# Antibody mutations against ribosomal protein eS17

The target was small ribosomal subunit protein eS17 from Thermofilaceae: MGNVRTKLVKRTAKMLIEKFGDSFTTDFEYNKQKVAELIDVPSKKLRNLIAGYATRQVKRKKIIEAQISLRQEIPTTDEEEYIRQIEGV

The starting antibody Fv, with VH and VL each numbered sequentially: VH: QVQLVQSGAEVKKPGSSVKVSCKASGYNFDFGSISWVRQAPGQGLEWIGGIIIIFDAINYNAKFQGRVTITVDKSTTTAYMELSSLRSEDTAVYFCARLPKKDNRKSDNVWGQGTTVTVSS VL: DIQMTQSPSSLSASVGDRVTITCKASQSISSYLAWYQQKPGKAPKFLIYAASSRASGVPDRFSGSGSGTDFTLTISSLQPEDFATYFCQQYYSPPYTFGQGTKLEIK

Structure prediction before any mutation:
Amino acid sequence: MGNVRTKLVKRTAKMLIEKFGDSFTTDFEYNKQKVAELIDVPSKKLRNLIAGYATRQVKRKKIIEAQISLRQEIPTTDEEEYIRQIEGV
Amino acid sequence: QVQLVQSGAEVKKPGSSVKVSCKASGYNFDFGSISWVRQAPGQGLEWIGGIIIIFDAINYNAKFQGRVTITVDKSTTTAYMELSSLRSEDTAVYFCARLPKKDNRKSDNVWGQGTTVTVSS
Amino acid sequence: DIQMTQSPSSLSASVGDRVTITCKASQSISSYLAWYQQKPGKAPKFLIYAASSRASGVPDRFSGSGSGTDFTLTISSLQPEDFATYFCQQYYSPPYTFGQGTKLEIK
Repeated sequence: MGNVRTKLVKRTAKMLIEKFGDSFTTDFEYNKQKVAELIDVPSKKLRNLIAGYATRQVKRKKIIEAQISLRQEIPTTDEEEYIRQIEGV
Repeated sequence: QVQLVQSGAEVKKPGSSVKVSCKASGYNFDFGSISWVRQAPGQGLEWIGGIIIIFDAINYNAKFQGRVTITVDKSTTTAYMELSSLRSEDTAVYFCARLPKKDNRKSDNVWGQGTTVTVSS
Repeated sequence: DIQMTQSPSSLSASVGDRVTITCKASQSISSYLAWYQQKPGKAPKFLIYAASSRASGVPDRFSGSGSGTDFTLTISSLQPEDFATYFCQQYYSPPYTFGQGTKLEIK
């Protein structure tokens, strides 16, 4: 029972991220509503579990992307100053 | 566009079974649900049961428990409802439908065209 | 089971009239109520969900209100195409149940 539900939750969240990944954020409350919008779920508990897994996957993806950007970063002094000038900051 | 297309009319004898099909298109079938509702001649609407497909979560109206079986074929995006031990009072139009859900989304409530099942000796 | 009782059972009205149909639940269903229109030989047509939200493509003359146990459907100015039978439905808990219907006839 627990292992079957866990596998189903992970698979469902993975399918949602594959199909609608741009719709999910790092905000769990937002993702709860998005899950309910995109699939019919039989309970709030199952919705929350799917949303929790999806939120964790988005957070992990963003951490990985930030680490890649830091490793490939060109000297940021000139770029940061340029952006401030464009944005008036 | 979302569409539900049902199998044709059936005439059955008492004690037999009927299996009605409901072909879905225009949405992600696996993420959705299908309910079955019937309407006897000149009568109101009666919910038979439904399935939330990806979870295989089936709920039957207790009045039909033991006589009804709801199944799906994901590869053909088709839902089925089988009603056994038919009686004359089972004469009705049988609908598949996507009914409203509690999460208060823009509901894509869609009904099939109905399948007339006549049970007579 | 949650019983849904509609009134009136039938109603005669003229084009342009304002019509009100009521639906009472045997227990609180919060706002989990839908309204349907059904013409003879046709499947029900979805009108209202969540007691007051119009489904896509439903004219503004249809409005719903209420919460808890008492609900209304109002048609503000009847059109010829509005003569049909109307059903309410609760989706608060299984088994989902429908009102017995209100037949709206042309006077």

All structures and outcomes here came from computational prediction, and none from an assay.

Mutant 1. With VH N104S/VL P94Y, predicted binding improved greatly over the start. The starting antibody had no reliably modelled binding position, whereas this one settled onto the target. VH S104, in CDR-H3, hydrogen-bonded to target D40 and the backbone of A36. VL Y94, in CDR-L3, made no consistent target contact, which points toward the serine, though neither mutation was tried alone. The double mutant became the parent.

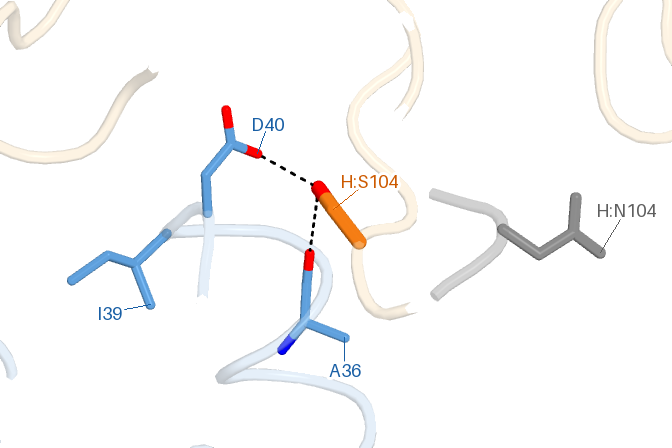
VH N104S near target A36, I39 and D40, with the old binder overlaid on the new pose (old side chain gray, new orange, target residues blue). These views use one predicted model apiece and draw its polar contacts as dashes; the discussion ignores those that don't recur across predictions.

Mutant 2. In silico, the VH F31I mutant's affinity fell far below the parent's. VH F31, in CDR-H1, had nestled against target M15, L16, K19, F20 and I39 while forming a backbone-to-backbone hydrogen bond with D40. With isoleucine, no convincing complex emerged. The smaller, branched side chain probably could not cover this broad, largely hydrophobic patch.

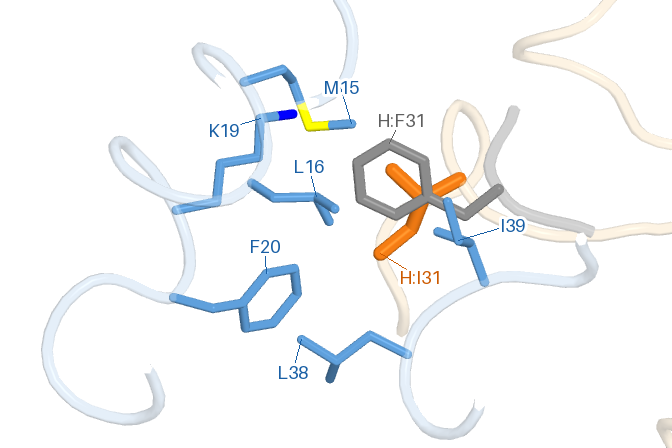
VH F31I beside target M15, L16, K19, F20 and I39.

Mutant 3. Predicted affinity for VH S104E/R105T dropped sharply. In the parent, VH S104 bonded to target D40, and VH R105 paired its backbone with that of target A36. The mutant could not be placed reliably. A glutamate beside the acidic D40 would plausibly be repelled, although the threonine may also have contributed.

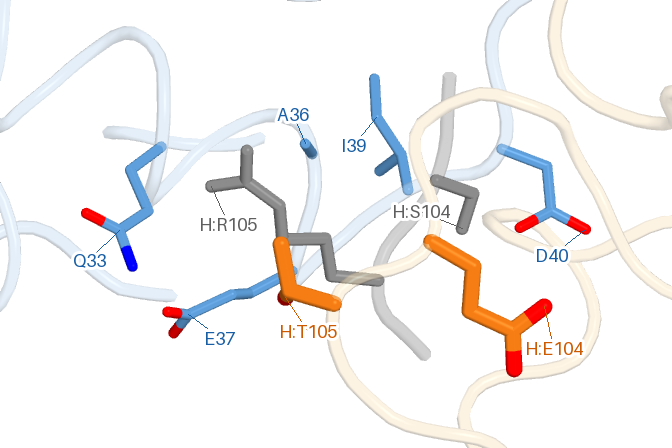
VH S104E/R105T near target Q33, A36, E37 and D40.

Mutant 4. For VH F55D/K106N, modelled binding suffered badly. VH F55, in CDR-H2, had sat among target L8, V41, P42, L46 and I50, and VH K106, in CDR-H3, had rested against target D40. The mutant had no dependable binding mode. Burying a charged aspartate among nonpolar residues is costly, making it the likelier cause.

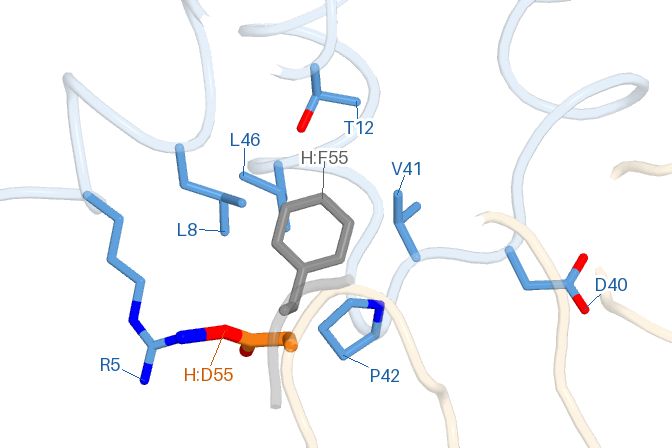
VH F55D among target L8, V41, P42 and L46.

Mutant 5. The computed affinity of VH G32N/F55L declined steeply relative to the parent, and the antibody's placement became uncertain. Leucine kept VH 55 hydrophobic but gave up the broad ring. VH G32, in CDR-H1, had only grazed target D40, yet glycine can allow loop shapes that other residues disfavor. Either mutation could have been responsible.

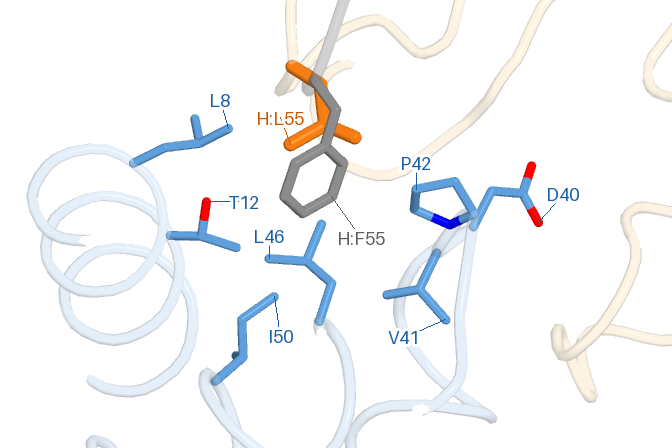
VH F55L among target L8, V41, P42, L46 and I50.

Mutant 6. Predicted affinity for VH F31R went far down, and no trustworthy complex was obtained. Arginine is long, but it brings a charge to the greasy patch around target M15 and F20, close to the positive K19. Together with the isoleucine result, this suggested a need for a large, nonpolar ring.

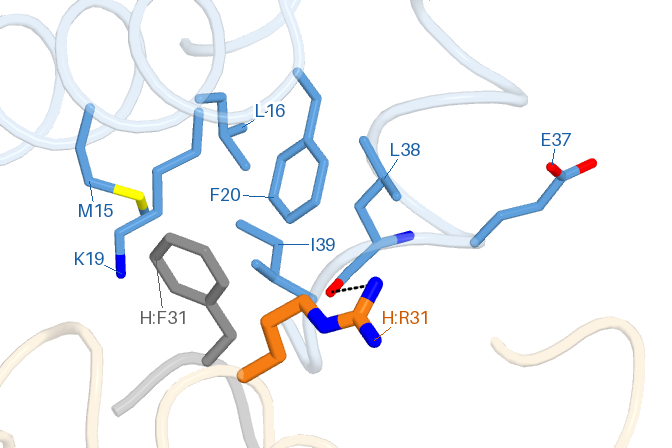
VH F31R beside target M15, L16, K19, F20 and I39.

Mutant 7. With VH R105K, predicted binding was essentially unaffected. Lysine kept the backbone hydrogen bond and packing with target A36, and added a hydrogen bond to target Q33 without evident benefit. The useful contact here seemed to come from the main chain. The parent was retained.

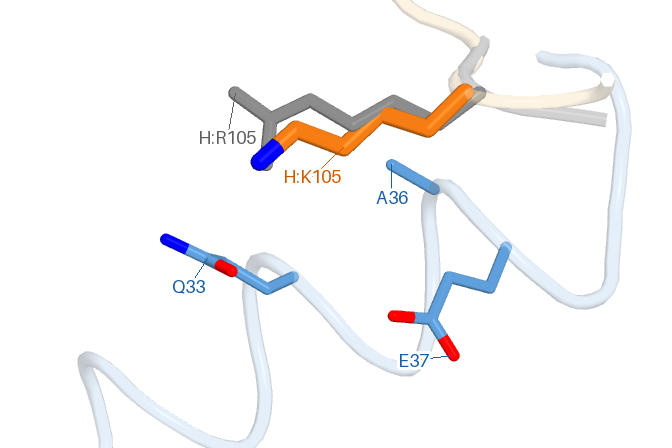
VH R105K near target Q33, A36 and E37.

Mutant 8. In silico, the affinity of VH S33N/D103Y improved over the parent. VH N33, in CDR-H1, kept both of serine's hydrogen bonds to target D40, with less packing. In CDR-H3, VH Y103 gave up aspartate's bond to the target K44 backbone but lay across P42 as well as S43 and K44. VH I54 also gained contact with target T12. The ring's wider coverage may explain the gain, though the mutations were not separated. Both were carried forward.

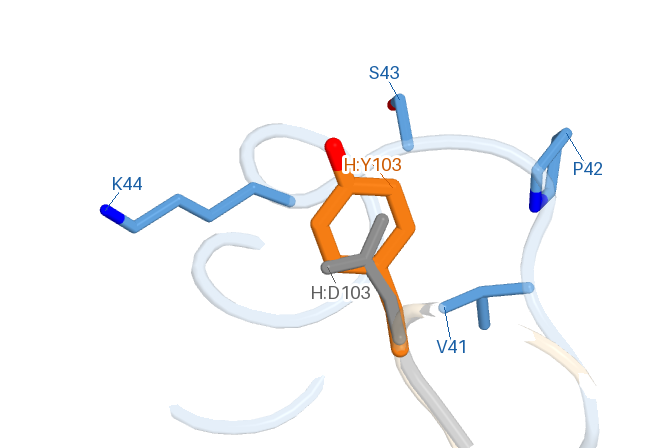
VH D103Y alongside target V41, P42, S43 and K44.

Mutant 9. Predicted affinity for VH Y103I/S104N fell heavily against the new parent. VH I103 touched target V41 in place of P42, and VH N104 bonded to the target A36 and I39 backbones as well as D40. VH R98 gained a salt bridge to D40, but three contacts disappeared: VH I54 with target T12, VH K101 with D40, and the VH R105 backbone bond to A36. The added bonds may have come at the expense of the surrounding fit.

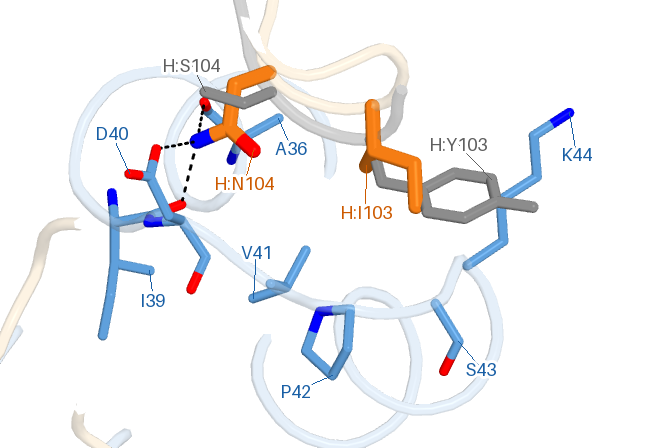
VH Y103I/S104N along target A36 and I39 through K44.

Mutant 10. In the case of VH F31I/S104N, modelled binding suffered severely, leaving no well-defined complex. The mutant lacked both the ring against target M15 and F20 and the serine at D40. VH F31I alone had already been very damaging, so the asparagine's share could not be judged.

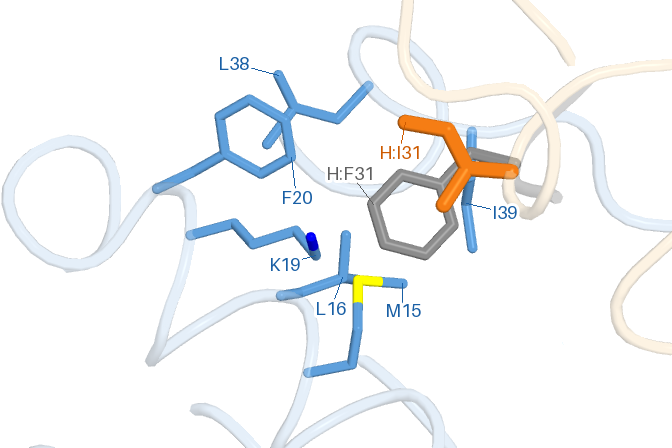
VH F31I near target M15, K19, F20 and I39.

Mutant 11. The computed affinity of VH G32A/F55Y ended well below the parent's. VH A32, like glycine, only brushed target D40. VH Y55 still met target L8, V41 and P42 but lost L46 and I50. VH I52 also left target V41, while VH N33 gained packing against D40. The hydroxyl may have kept the ring from seating in this nonpolar pocket, though an effect of alanine on its loop remained possible.

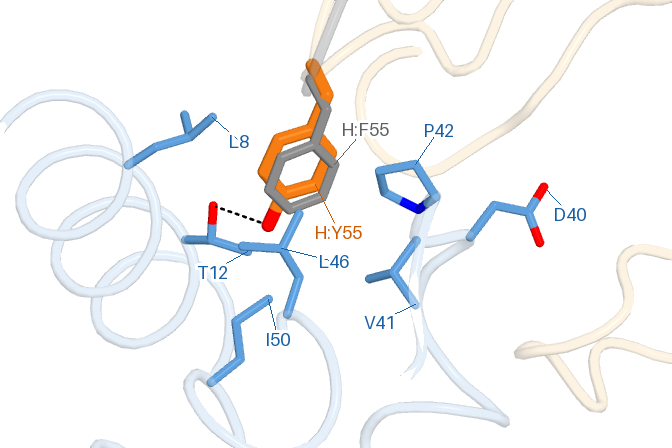
VH F55Y among target L8, V41, P42, L46 and I50.

Mutant 12. Predicted affinity for VH S104Y went down sharply. Tyrosine leaned on target I39 and D40 but lost serine's hydrogen bond to D40. Also gone were the VH N33 backbone bond to D40, the VH K106 bond to the target L38 backbone, and the contact of VH I54 with target T12. The site appeared too tight to take a bulky residue without disturbing its neighbors.

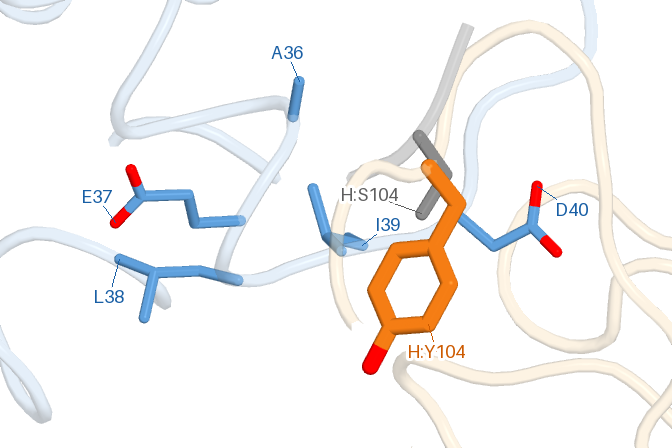
VH S104Y next to target A36, L38, I39 and D40.

Mutant 13. With VH R105S, predicted binding hardly changed. Serine lost arginine's packing against target A36 but preserved the backbone-to-backbone hydrogen bond. As with lysine, the side chain seemed to matter little. The parent kept its arginine.

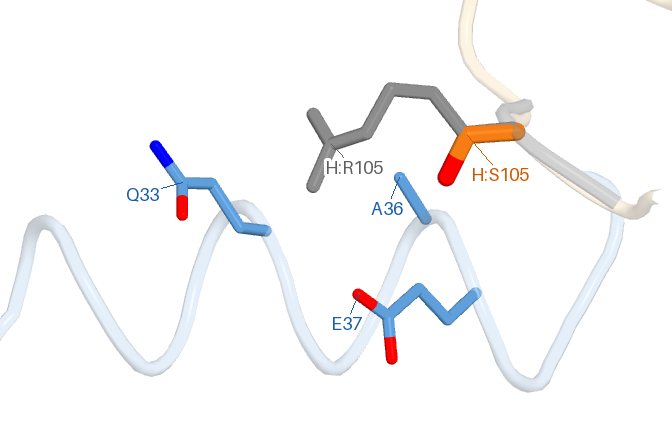
VH R105S near target Q33, A36 and E37.

Mutant 14. In silico, the affinity of VH K106Y was on par with the parent. Lysine had bonded to the target L38 backbone and rested on I39 and D40, whereas tyrosine only skimmed A36, E37 and D40. A new hydrogen bond from VH N28 to target K19 and a salt bridge from VH R98 to target D40 may have compensated. The mutation was not kept.

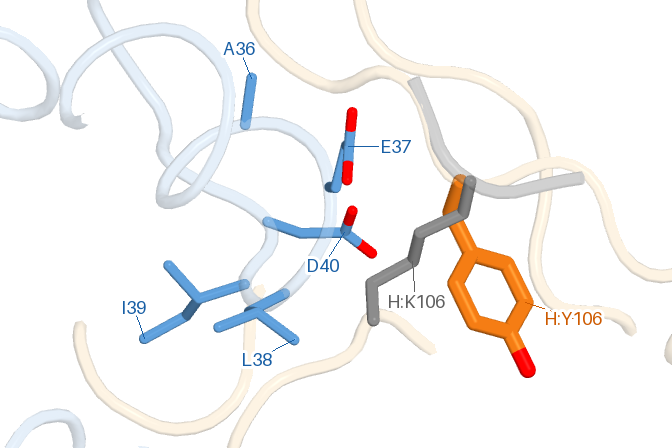
VH K106Y beside target A36 through D40.

Mutant 15. Predicted affinity for VH F31I/Y103I dropped a long way. VH I31 kept the backbone bond to target D40 and still touched I39, but no longer reached M15, L16, K19 or F20. VH I103 traded target P42 for V41 and R47. Elsewhere, VH I54 lost target M15, and VH K106 lost its L38 bond and D40 packing. The uncovered patch fit the earlier results at VH 31, but the cost of VH Y103I was never isolated.

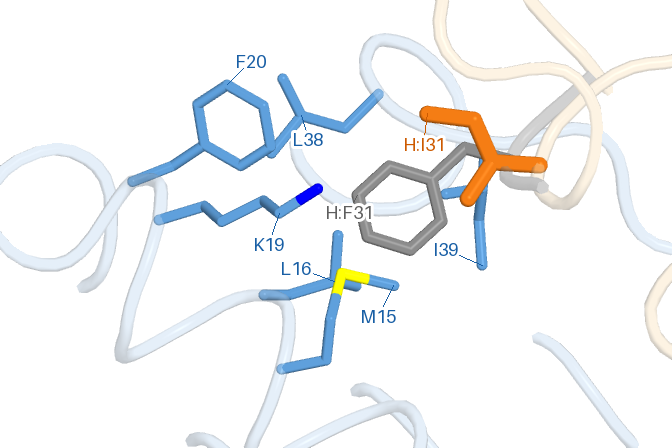
VH F31I with target M15, L16, K19, F20 and I39.

Mutant 16. For VH I54Y, predicted binding improved. This CDR-H2 tyrosine kept isoleucine's contacts with target T12 and M15 and extended to I39. VH F55 also reached target I39, and VH R105 bonded to target Q33. Contacts were lost between VH F31 and target L16, VH K101 and D40, and VH Y103 and P42. Fuller packing around I39 probably outweighed those losses, and the mutation was kept.

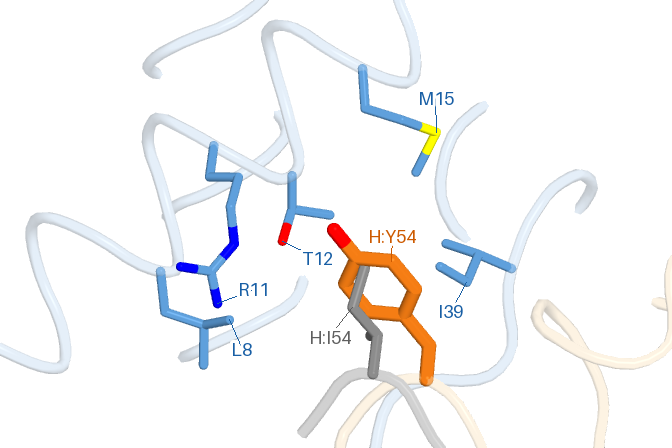
VH I54Y near target L8, R11, T12, M15 and I39.

The best design was mutant 16, which carried VH S33N/I54Y/D103Y/N104S and VL P94Y. It had a confidently modelled interface and far better predicted binding than the start.

Its sequence: VH: QVQLVQSGAEVKKPGSSVKVSCKASGYNFDFGNISWVRQAPGQGLEWIGGIIIYFDAINYNAKFQGRVTITVDKSTTTAYMELSSLRSEDTAVYFCARLPKKYSRKSDNVWGQGTTVTVSS VL: DIQMTQSPSSLSASVGDRVTITCKASQSISSYLAWYQQKPGKAPKFLIYAASSRASGVPDRFSGSGSGTDFTLTISSLQPEDFATYFCQQYYSYPYTFGQGTKLEIK

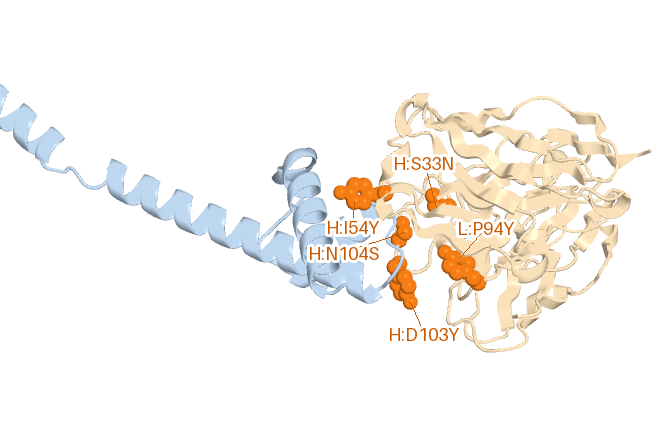
The whole final complex, with the target pale blue, the antibody pale orange and the side chains that differ from the start as orange spheres.

The predictions favored a VH-led interface with aromatic rings on two neighboring hydrophobic patches. VH F31 covered target M15, K19, F20 and I39, while VH F55, supported by VH I52, sat against target L8, V41, P42, L46 and I50. Between them, tyrosine at VH 54 did better than isoleucine. Tyrosine at VH 103, over target S43 and K44, also appeared suitable, although it arrived with a second mutation.

Around target D40, the predictions favored compact hydrogen-bonding partners: serine at VH 104, asparagine or serine at VH 33, and the backbone of VH 31. VH 105 tolerated lysine or serine with its backbone bond to target A36 intact, and VH 106 tolerated tyrosine.

The clearest changes to avoid were isoleucine or arginine at VH 31 and a bulky ring at VH 104. Glutamate or asparagine at VH 104, isoleucine at VH 103 and every replacement tried for VH F55 or G32 also accompanied large predicted losses, though only in double mutants.